The target is Regulator of ribonuclease activity B domain-containing protein, from Gammaproteobacteria.

Target sequence: MLGAKSMKSNNYERNVKVLEALQDAGSNVDKEHNIEHHFYCVSEESYQKLLELGRSAGYKIMFEGSADYGDGKMWQLDLVKSVKPSIDVLEAQTLELEAFAEKTESDYDGWGTEVEV

Starting antibody Fv, numbered sequentially along each chain: VH: EVQLQESGPSLVKPSQTLSLTCSVTGDSISRQRWSWIRKFPGNKLEYMGYIYYDIDFLYHPSLKSRISITRDTSKNQYYLQLNSVTTEDTATYYCASIRDFVWGAGTTVTVSS VL: DIVLTQSPATLSVTPGDSVSLSCRASQSVRRGLHWYQQKSHESPRLLIKYVSFRASGIPSRFSGSGSGTDFTLSINSVETEDFGMYFCQQKKNGLSTFGGGTKLEIK

Backbone model:
């Protein structure tokens, strides 16, 4: 794609920091990692819409359900892809998922992964 | 039902380290972002920072050089360590879940000689 | 840092009055604005999440509105249990910030 510009996600500084921490912890970034993206939804409708978007974009469902935290239900959804983590890949995923969260009135809570040595 | 409970000293001397524990029941801490918030005399709230996995944490810029938030998933606890405290660190300290908007009861810490 | 400015700092009312509390953000937080009540010697209690969604068990006399930078908490017909502090919070981009609070007190 000619002229594609790198756009920063709302989580760019966080993504840089977490990737550096992953490398400092000894992870081999040339290996695929299960990058686990976490979402919360305030309604079942938001949750179902987000689920459809995530599947259509090729994410696997790692966790779905609801939890009682004393003040009512919060629907949870974890979307996962296995990738070699790099800032370009993480930013591309994060930009896409932030857009999904906005479209579905959901809250994107970033990502995590296990160290791969 | 998720519940959070702070524990630790109520009195700490200036220049020492404040250490607090948050015990969580009703959910595993491994899947969520967990935070520390404090309320100063005069009702100002300050978000101190969070931990998410062992590798994802972020701290308030004014605290960055002296704060640490860590966790122990086997005990379902997470911790606040604030080094080199002064009387300006006197506050009520809360642990909280960001996503479910659940707060602990709070623990008041006074920094005084 | 996103600064949240709450006004007024103190609001003195008689039970039965209807009131509006303002929260203004220094930059857009879209719909990521939340409201808490805190009474003396209690932890903050969530009232409204994501601008307008009442938390479980919150009476319908509480409502929220706004978007972007300007947000309002409305209390229709204040009851005696409503007196206390009210805070807004934003959670965009990882670190959260709080407004300075509005004290709702009896006239």
């Amino acid at each position: 794609m000619l002229g594609a510009k790198s756009m920063k996600s709302n989580n760019y500084e966080r993504n840089v920091k977490v990737l550096e921490a992953l490398q400092d912890a000894g992870s081999n970034v040339d290996k695929e990692h299960n990058i686990e993206h976490h979402f919360y939804c305030v309604s079942e409708e938001s949750y179902q819409k987000l689920l459809e978007l995530g599947r259509s974009a090729g994410y696997k469902i790692m966790f779905e359900g609801s939890a009682d935290y004393g003040d009512g239900k919060m629907w949870q959804l974890d979307l996962v892809k296995s990738v070699k983590p790099s800032i370009d890949v993480l930013e591309a995923q994060t930009l896409e998922l932030e857009a999904f969260a906005e479209k579905t009135e959901s809250d994107y809570d970033g990502w995590g992964t296990e160290v791969e040595v | 039902e998720v519940q959070l409970q702070e524990s630790g000293p109520s009195l700490v001397k200036p220049s020492q380290t404040l250490s607090l524990t948050c015990s969580v029941t009703g959910d595993s801490i491994s899947r969520q972002r967990w935070s520390w918030i404090r309320k100063f005399p005069g009702n100002k709230l300050e978000y101190m920072g969070y931990i998410y996995y062992d590798i994802d944490f972020l701290y308030h810029p004014s605290l960055k050089s002296r704060i640490s938030i860590t966790r122990d998933t086997s005990k379902n606890q997470y911790y606040l360590q604030l080094n080199s405290v002064t009387t300006e660190d006197t506050a009520t300290y809360y642990c909280a879940s960001i996503r479910d908007f659940v707060w602990g009861a709070g623990t008041t810490v006074t920094v005084s000689s | 840092d996103i600064v949240l400015t709450q006004s007024p700092a103190t609001l003195s009312v008689t039970p039965g009055d209807s009131v509006s509390l303002s929260c203004r953000a220094s930059q857009s937080v879209r719909r990521g604005l939340h409201w808490y009540q805190q009474k003396s010697h209690e932890s903050p209690r969530l009232l409204i999440k994501y601008v307008s969604f009442r938390a479980s068990g919150i009476p319908s006399r509480f409502s929220g509105s706004g978007s972007g930078t300007d947000f309002t908490l409305s209390i229709n017909s204040v009851e005696t249990e409503d007196f206390g502090m009210y805070f807004c919070q934003q959670k965009k981009n990882g670190l959260s910030t709080f407004g300075g609070g509005t004290k709702l007190e009896i006239k």

Structures and outcomes here are computed, with a model's assessment of the interface standing in for any experiment.

The first candidate swaps Y to H at heavy-chain position 53 and G to A at light-chain position 32. Predicted affinity decreases. Heavy-chain Y53 hydrogen-bonds to target E36 and rests on target G112, while light-chain G32 has no stable contact. The candidate cannot be placed reliably, leaving the cause open.

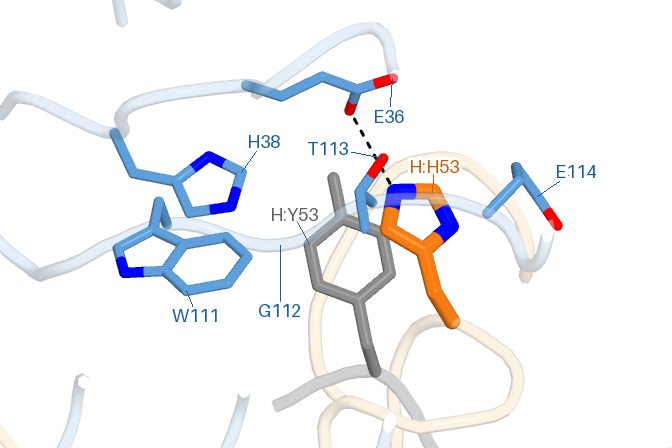
Y to H at heavy-chain position 53, old side chain gray and new orange, with target E36, H38 and G112 in blue. These views use one predicted model apiece and draw its polar contacts as dashes; some don't hold up in repeat predictions, and the text doesn't count them.

Next comes D to M at heavy-chain position 100, in CDR-H3. Predicted affinity increases, making this the running best. Aspartate only grazes target Y69, whereas methionine lies against target Y40 and Y69, whose rings plausibly suit a flexible nonpolar side chain. Light-chain L46 and K49 also reach target D71.

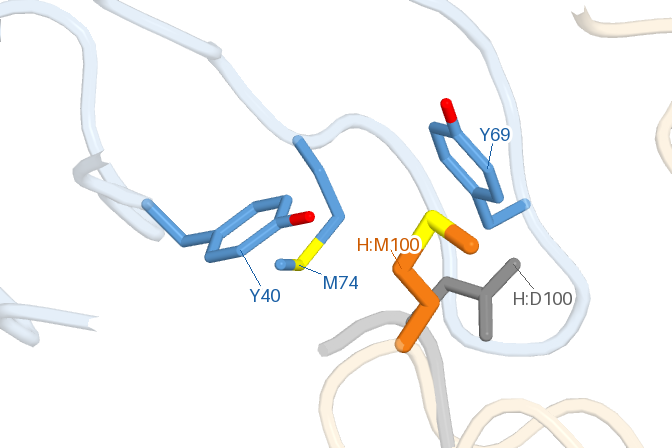
D to M at heavy-chain position 100, with target Y40, Y69 and M74.

Swapping F to V at heavy-chain position 57 increases predicted affinity, and valine is kept. Phenylalanine has no lasting contact in the running best, while valine hydrogen-bonds through its backbone to target K17. The smaller side chain may help indirectly, by letting CDR-H2 settle.

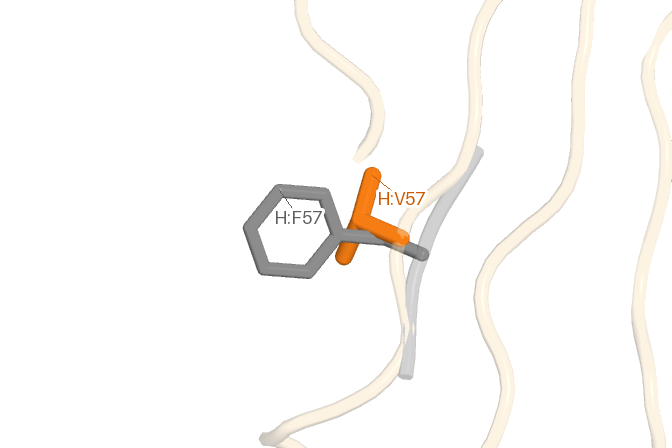
F to V at heavy-chain position 57.

With Y to L at heavy-chain position 52 and Y to S at heavy-chain position 53, predicted affinity decreases. Heavy-chain Y52 touches target R14, H38 and G110 and bonds to the target D109 backbone; leucine retains only H38. Serine loses target G112. The broad rings probably cover this surface better, though neither swap is isolated.

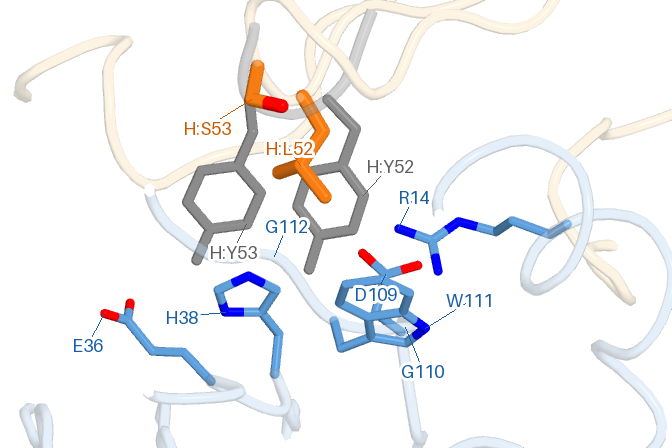
Y to L at heavy-chain position 52 and Y to S at 53, with target R14, H38, D109 and G112.

Another candidate pairs Y to H at heavy-chain position 53 with M to D at heavy-chain position 100. Predicted affinity decreases sharply. The tyrosine sits on target G112 and the methionine among target Y40, Y69 and M74. With both replaced, no dependable pose emerges.

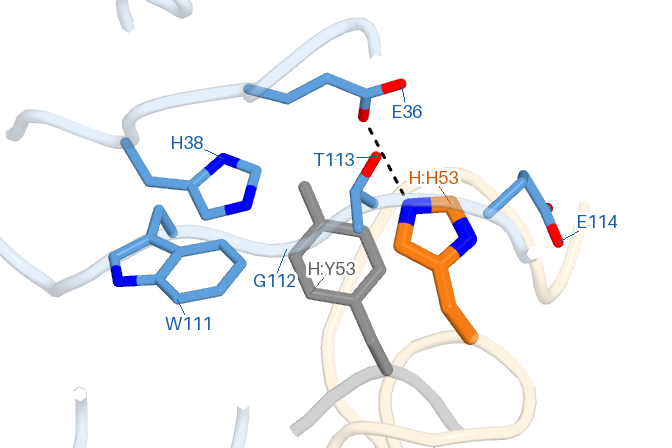
Y to H at heavy-chain position 53, with target E36, H38 and G112.

On its own, Y to H at heavy-chain position 53 brings a large decrease in predicted affinity. Histidine still meets target G112, but heavy-chain R31 loses target H38, and heavy-chain Y52 trades packing against target R14 for a hydrogen bond to target H38. A smaller, more polar ring may support its neighbours less well.

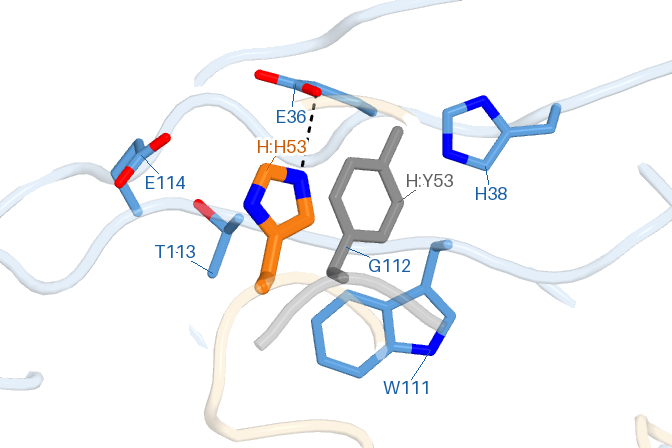
Y to H at heavy-chain position 53, beside target H38, G112 and T113.

After a swap of M to E at heavy-chain position 100, predicted affinity decreases steeply. The pose is too uncertain to assign new contacts. A carboxylate is presumably costly where methionine nestles among target Y40, Y69 and M74.

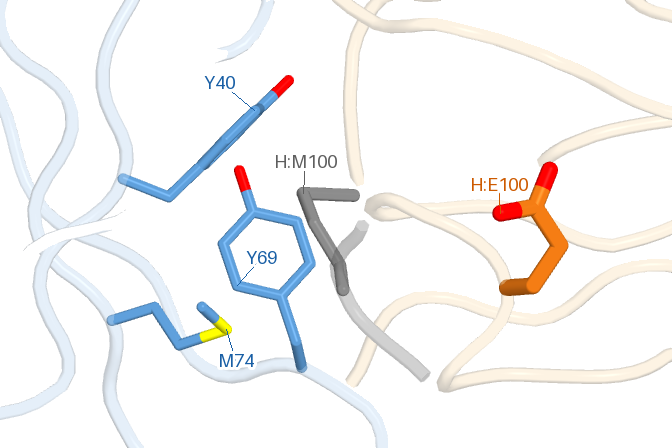
M to E at heavy-chain position 100, overlaid on the earlier pose, with target Y40, Y69 and M74.

Y to F at heavy-chain position 53, together with K to Q at light-chain position 92, leaves predicted affinity about level, and neither is adopted. Phenylalanine keeps target G112 and adds target T113 and E114, while glutamine gives up a faint touch on target N10. This suggests that the large ring at heavy-chain 53 matters more than its hydroxyl.

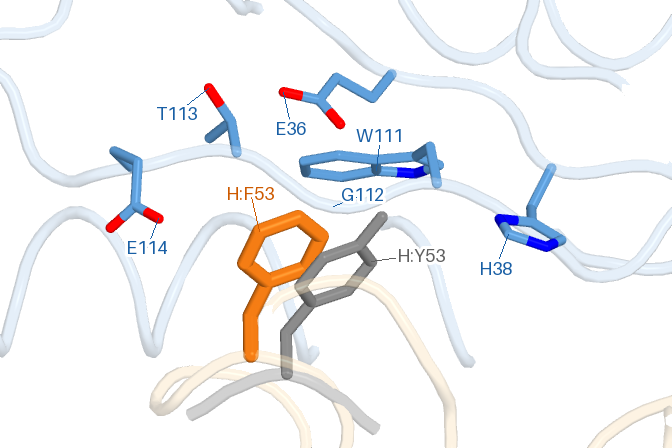
Y to F at heavy-chain position 53, with target G112, T113 and E114.

The next candidate carries D to A at heavy-chain position 56 and R to Y at light-chain position 30. Predicted affinity increases greatly, and both join the running best. Aspartate's salt bridge to target R14 and contact with target V18 give way to alanine brushing target A21. Arginine's salt bridge to target E102 is replaced by tyrosine packing against and hydrogen-bonding to target N10.

The pose shifts, bringing heavy-chain Y52 onto target E36 and G112, and heavy-chain Y53 against target E36. The new fit appears to outweigh the lost salt bridges, but the gain cannot be assigned to either swap alone.

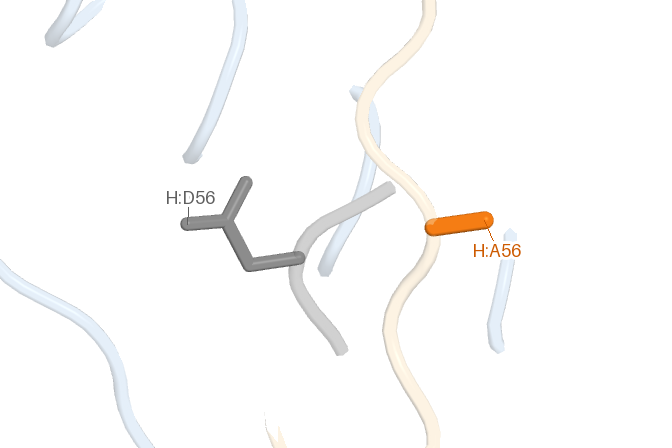
D to A at heavy-chain position 56, with the old binder overlaid on the new pose.

Combining I to V at heavy-chain position 55 with L to E at light-chain position 95 increases predicted affinity, so both carry forward. Valine keeps isoleucine's hydrophobic contact with target A21 and L22 but drops target T113 and V115. Light-chain 95 has no persistent contact before or after. The contacts do not explain the gain.

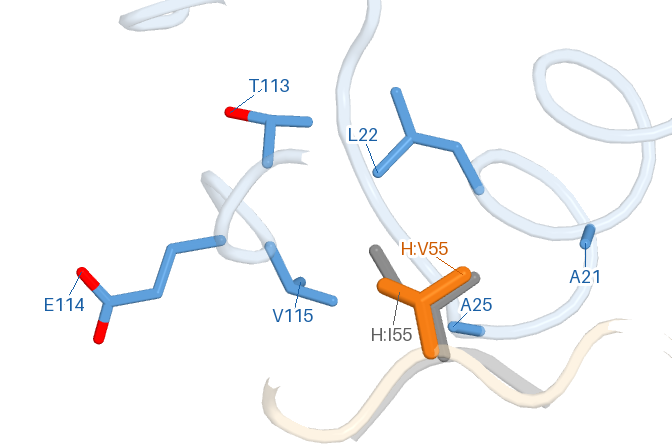
I to V at heavy-chain position 55, with target A21, L22, T113 and V115.

Y to H at heavy-chain position 53 now accompanies R to H at light-chain position 31. Predicted affinity decreases. The heavy-chain histidine keeps the hydrogen bond to target E36 but no longer packs against it. Light-chain 31 moves from target E105 and S106 to target D107. Either swap could contribute, although the earlier single swap casts suspicion on heavy-chain H53.

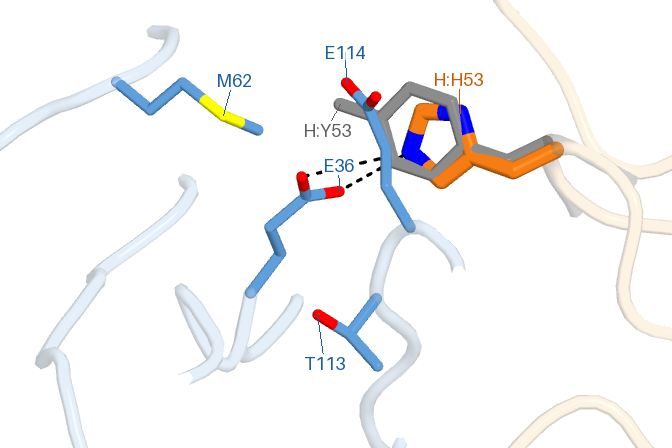
Y to H at heavy-chain position 53, with target E36, T113 and E114.

For D to Y at heavy-chain position 27 plus K to R at light-chain position 91, predicted affinity is essentially unchanged, and the running best stands. Tyrosine loses aspartate's hydrogen bond to target Y69 and only skims target E64 and Q76. Arginine preserves lysine's salt bridge to target D109 and backbone bond to target R14, as expected when the charge is conserved.

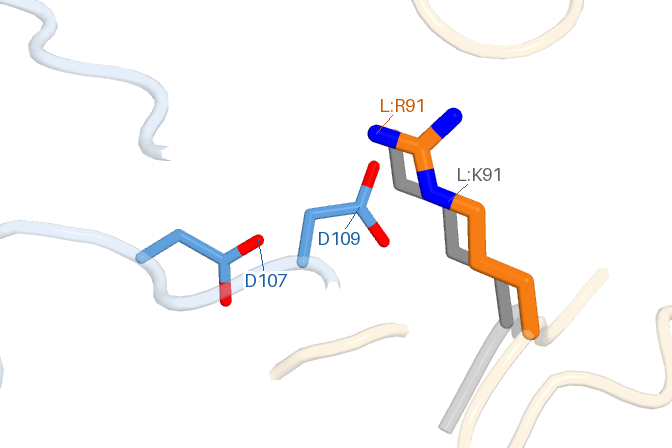
K to R at light-chain position 91, with target D107 and D109.

Swapping Y to R at heavy-chain position 50 and N to T at light-chain position 93 decreases predicted affinity markedly. Tyrosine lightly touches target V18 and W111. Arginine forms a salt bridge with target D109 but sits near target R14, where repulsion may outweigh it. Threonine firms up asparagine's glancing contacts with target N10 and N11, while heavy-chain Y59 and K64 lose target K17 and E20.

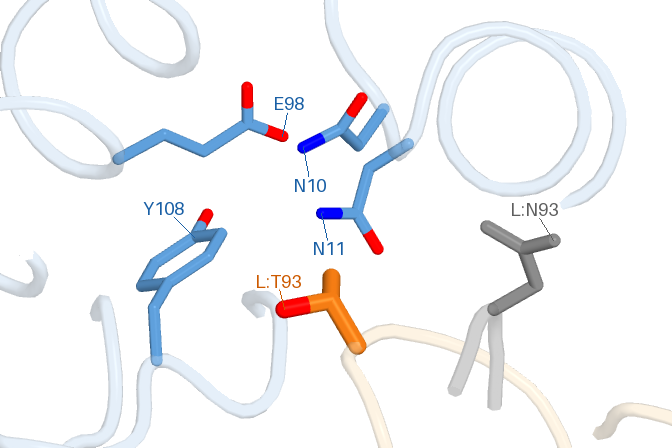
N to T at light-chain position 93, with the old binder overlaid on the new pose, near target N10 and N11.

A further candidate has Y to R at heavy-chain position 52 and R to Q at heavy-chain position 99. The decrease in predicted affinity is large. In a shifted pose, heavy-chain R52 gives up tyrosine's hydrogen bonds to target E36 and H38 and pairs with target D109, close to the positive target R14. Heavy-chain Q99 lies on target Y40 and D109, without arginine's salt bridge to target D78. Lost bonds and crowded charge are both plausible causes.

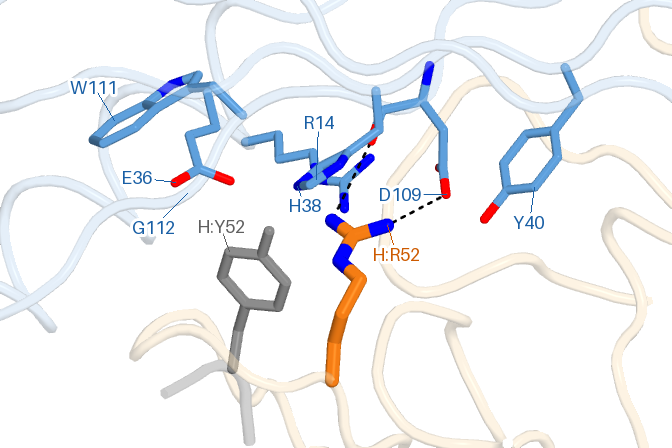
Y to R at heavy-chain position 52, with target R14, E36, H38 and D109.

With D to N at heavy-chain position 54 and Y to N at heavy-chain position 59, predicted affinity holds roughly steady, and neither is kept. Heavy-chain 54 just reaches target A25 in either form. At heavy-chain 59, a backbone hydrogen bond to target K17 replaces ring packing on that residue, perhaps an even exchange.

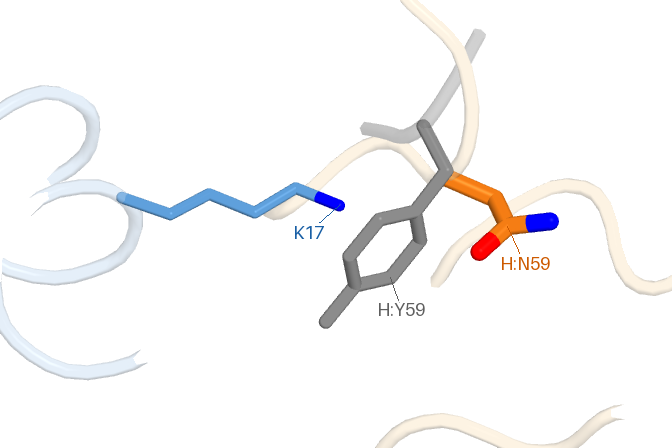
Y to N at heavy-chain position 59, with target K17.

M to D at heavy-chain position 100, alone this time, hardly changes predicted affinity, and methionine stays. It now rests only on target Y69, and aspartate merely brushes target Q76. The position seems to matter less since the pose shifted, with methionine no longer packed against target Y40 and M74.

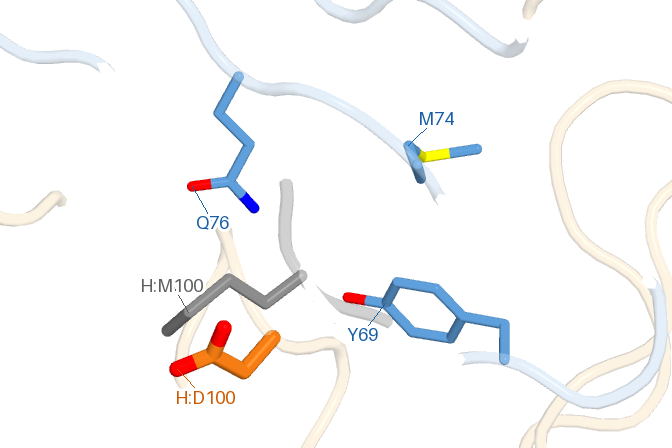
M to D at heavy-chain position 100, with target Y69, M74 and Q76.

L to P at heavy-chain position 58 gives about the same predicted affinity and is not retained. Leucine has no regular contact, and proline scarcely reaches target K17. Nearby contacts rearrange, but the loop apparently tolerates the stiffer backbone.

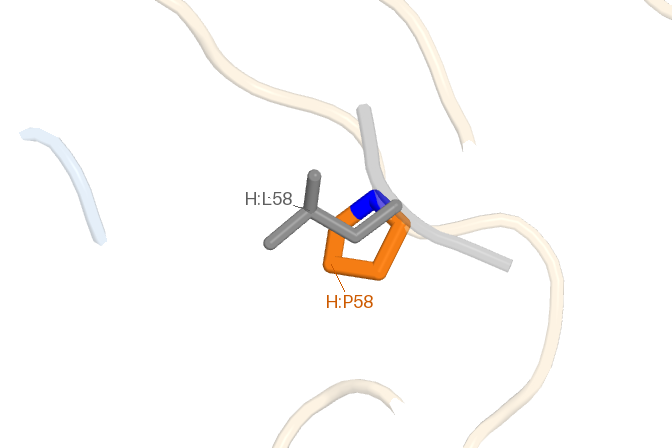
L to P at heavy-chain position 58.

When A to S at heavy-chain position 56 is paired with L to K at heavy-chain position 58, predicted affinity decreases. Serine, like alanine, only grazes target A21, and lysine comes just within reach of target K17. Added polarity or like charge beside this helix may be unfavorable, but such faint contacts settle little.

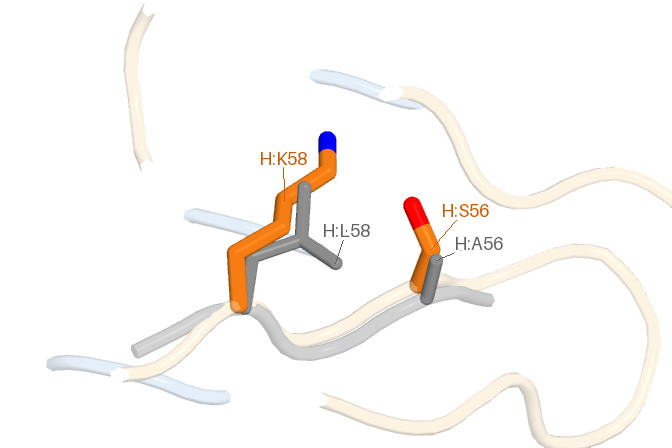
A to S at heavy-chain position 56 and L to K at 58.

The best design overall carries heavy-chain V55, A56, V57 and M100 with light-chain Y30 and E95. Its predicted affinity is far above that of the start, and its interface is modelled with confidence.

Final sequence: VH: EVQLQESGPSLVKPSQTLSLTCSVTGDSISRQRWSWIRKFPGNKLEYMGYIYYDVAVLYHPSLKSRISITRDTSKNQYYLQLNSVTTEDTATYYCASIRMFVWGAGTTVTVSS VL: DIVLTQSPATLSVTPGDSVSLSCRASQSVYRGLHWYQQKSHESPRLLIKYVSFRASGIPSRFSGSGSGTDFTLSINSVETEDFGMYFCQQKKNGESTFGGGTKLEIK

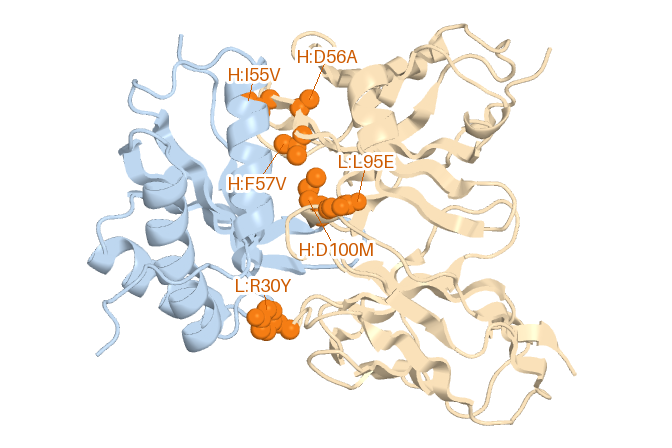
The final complex, target pale blue and binder pale orange, with side chains that differ from the start as orange spheres.

Against this target, the predictions favor large aromatic rings at heavy-chain 52 and 53, covering target E36, H38 and G112 to E114. Tyrosine serves at both, and phenylalanine appears acceptable at 53. Compact nonpolar residues are favored at heavy-chain 55 to 57, beside the target helix bearing A21 and L22, as is tyrosine at light-chain 30 against target N10. Of these, only heavy-chain V57 is tested alone. Methionine at heavy-chain 100 helps when it lies against target Y40 and Y69 together, but is dispensable in the later pose.

Around this core, the modelled salt bridges call for positive side chains at heavy-chain 33 and light-chain 91 for target D109, heavy-chain 99 for target D78, heavy-chain 64 for target E20, and light-chain 49 for target D71, though their individual worth is untested. The predictions disfavor histidine at heavy-chain 53 and an acid at heavy-chain 100 when that site is closely packed. On the evidence of paired swaps, they also disfavor removing both rings at heavy-chain 52 and 53, placing arginine at heavy-chain 50 or 52 near target R14, and combining serine and lysine at heavy-chain 56 and 58.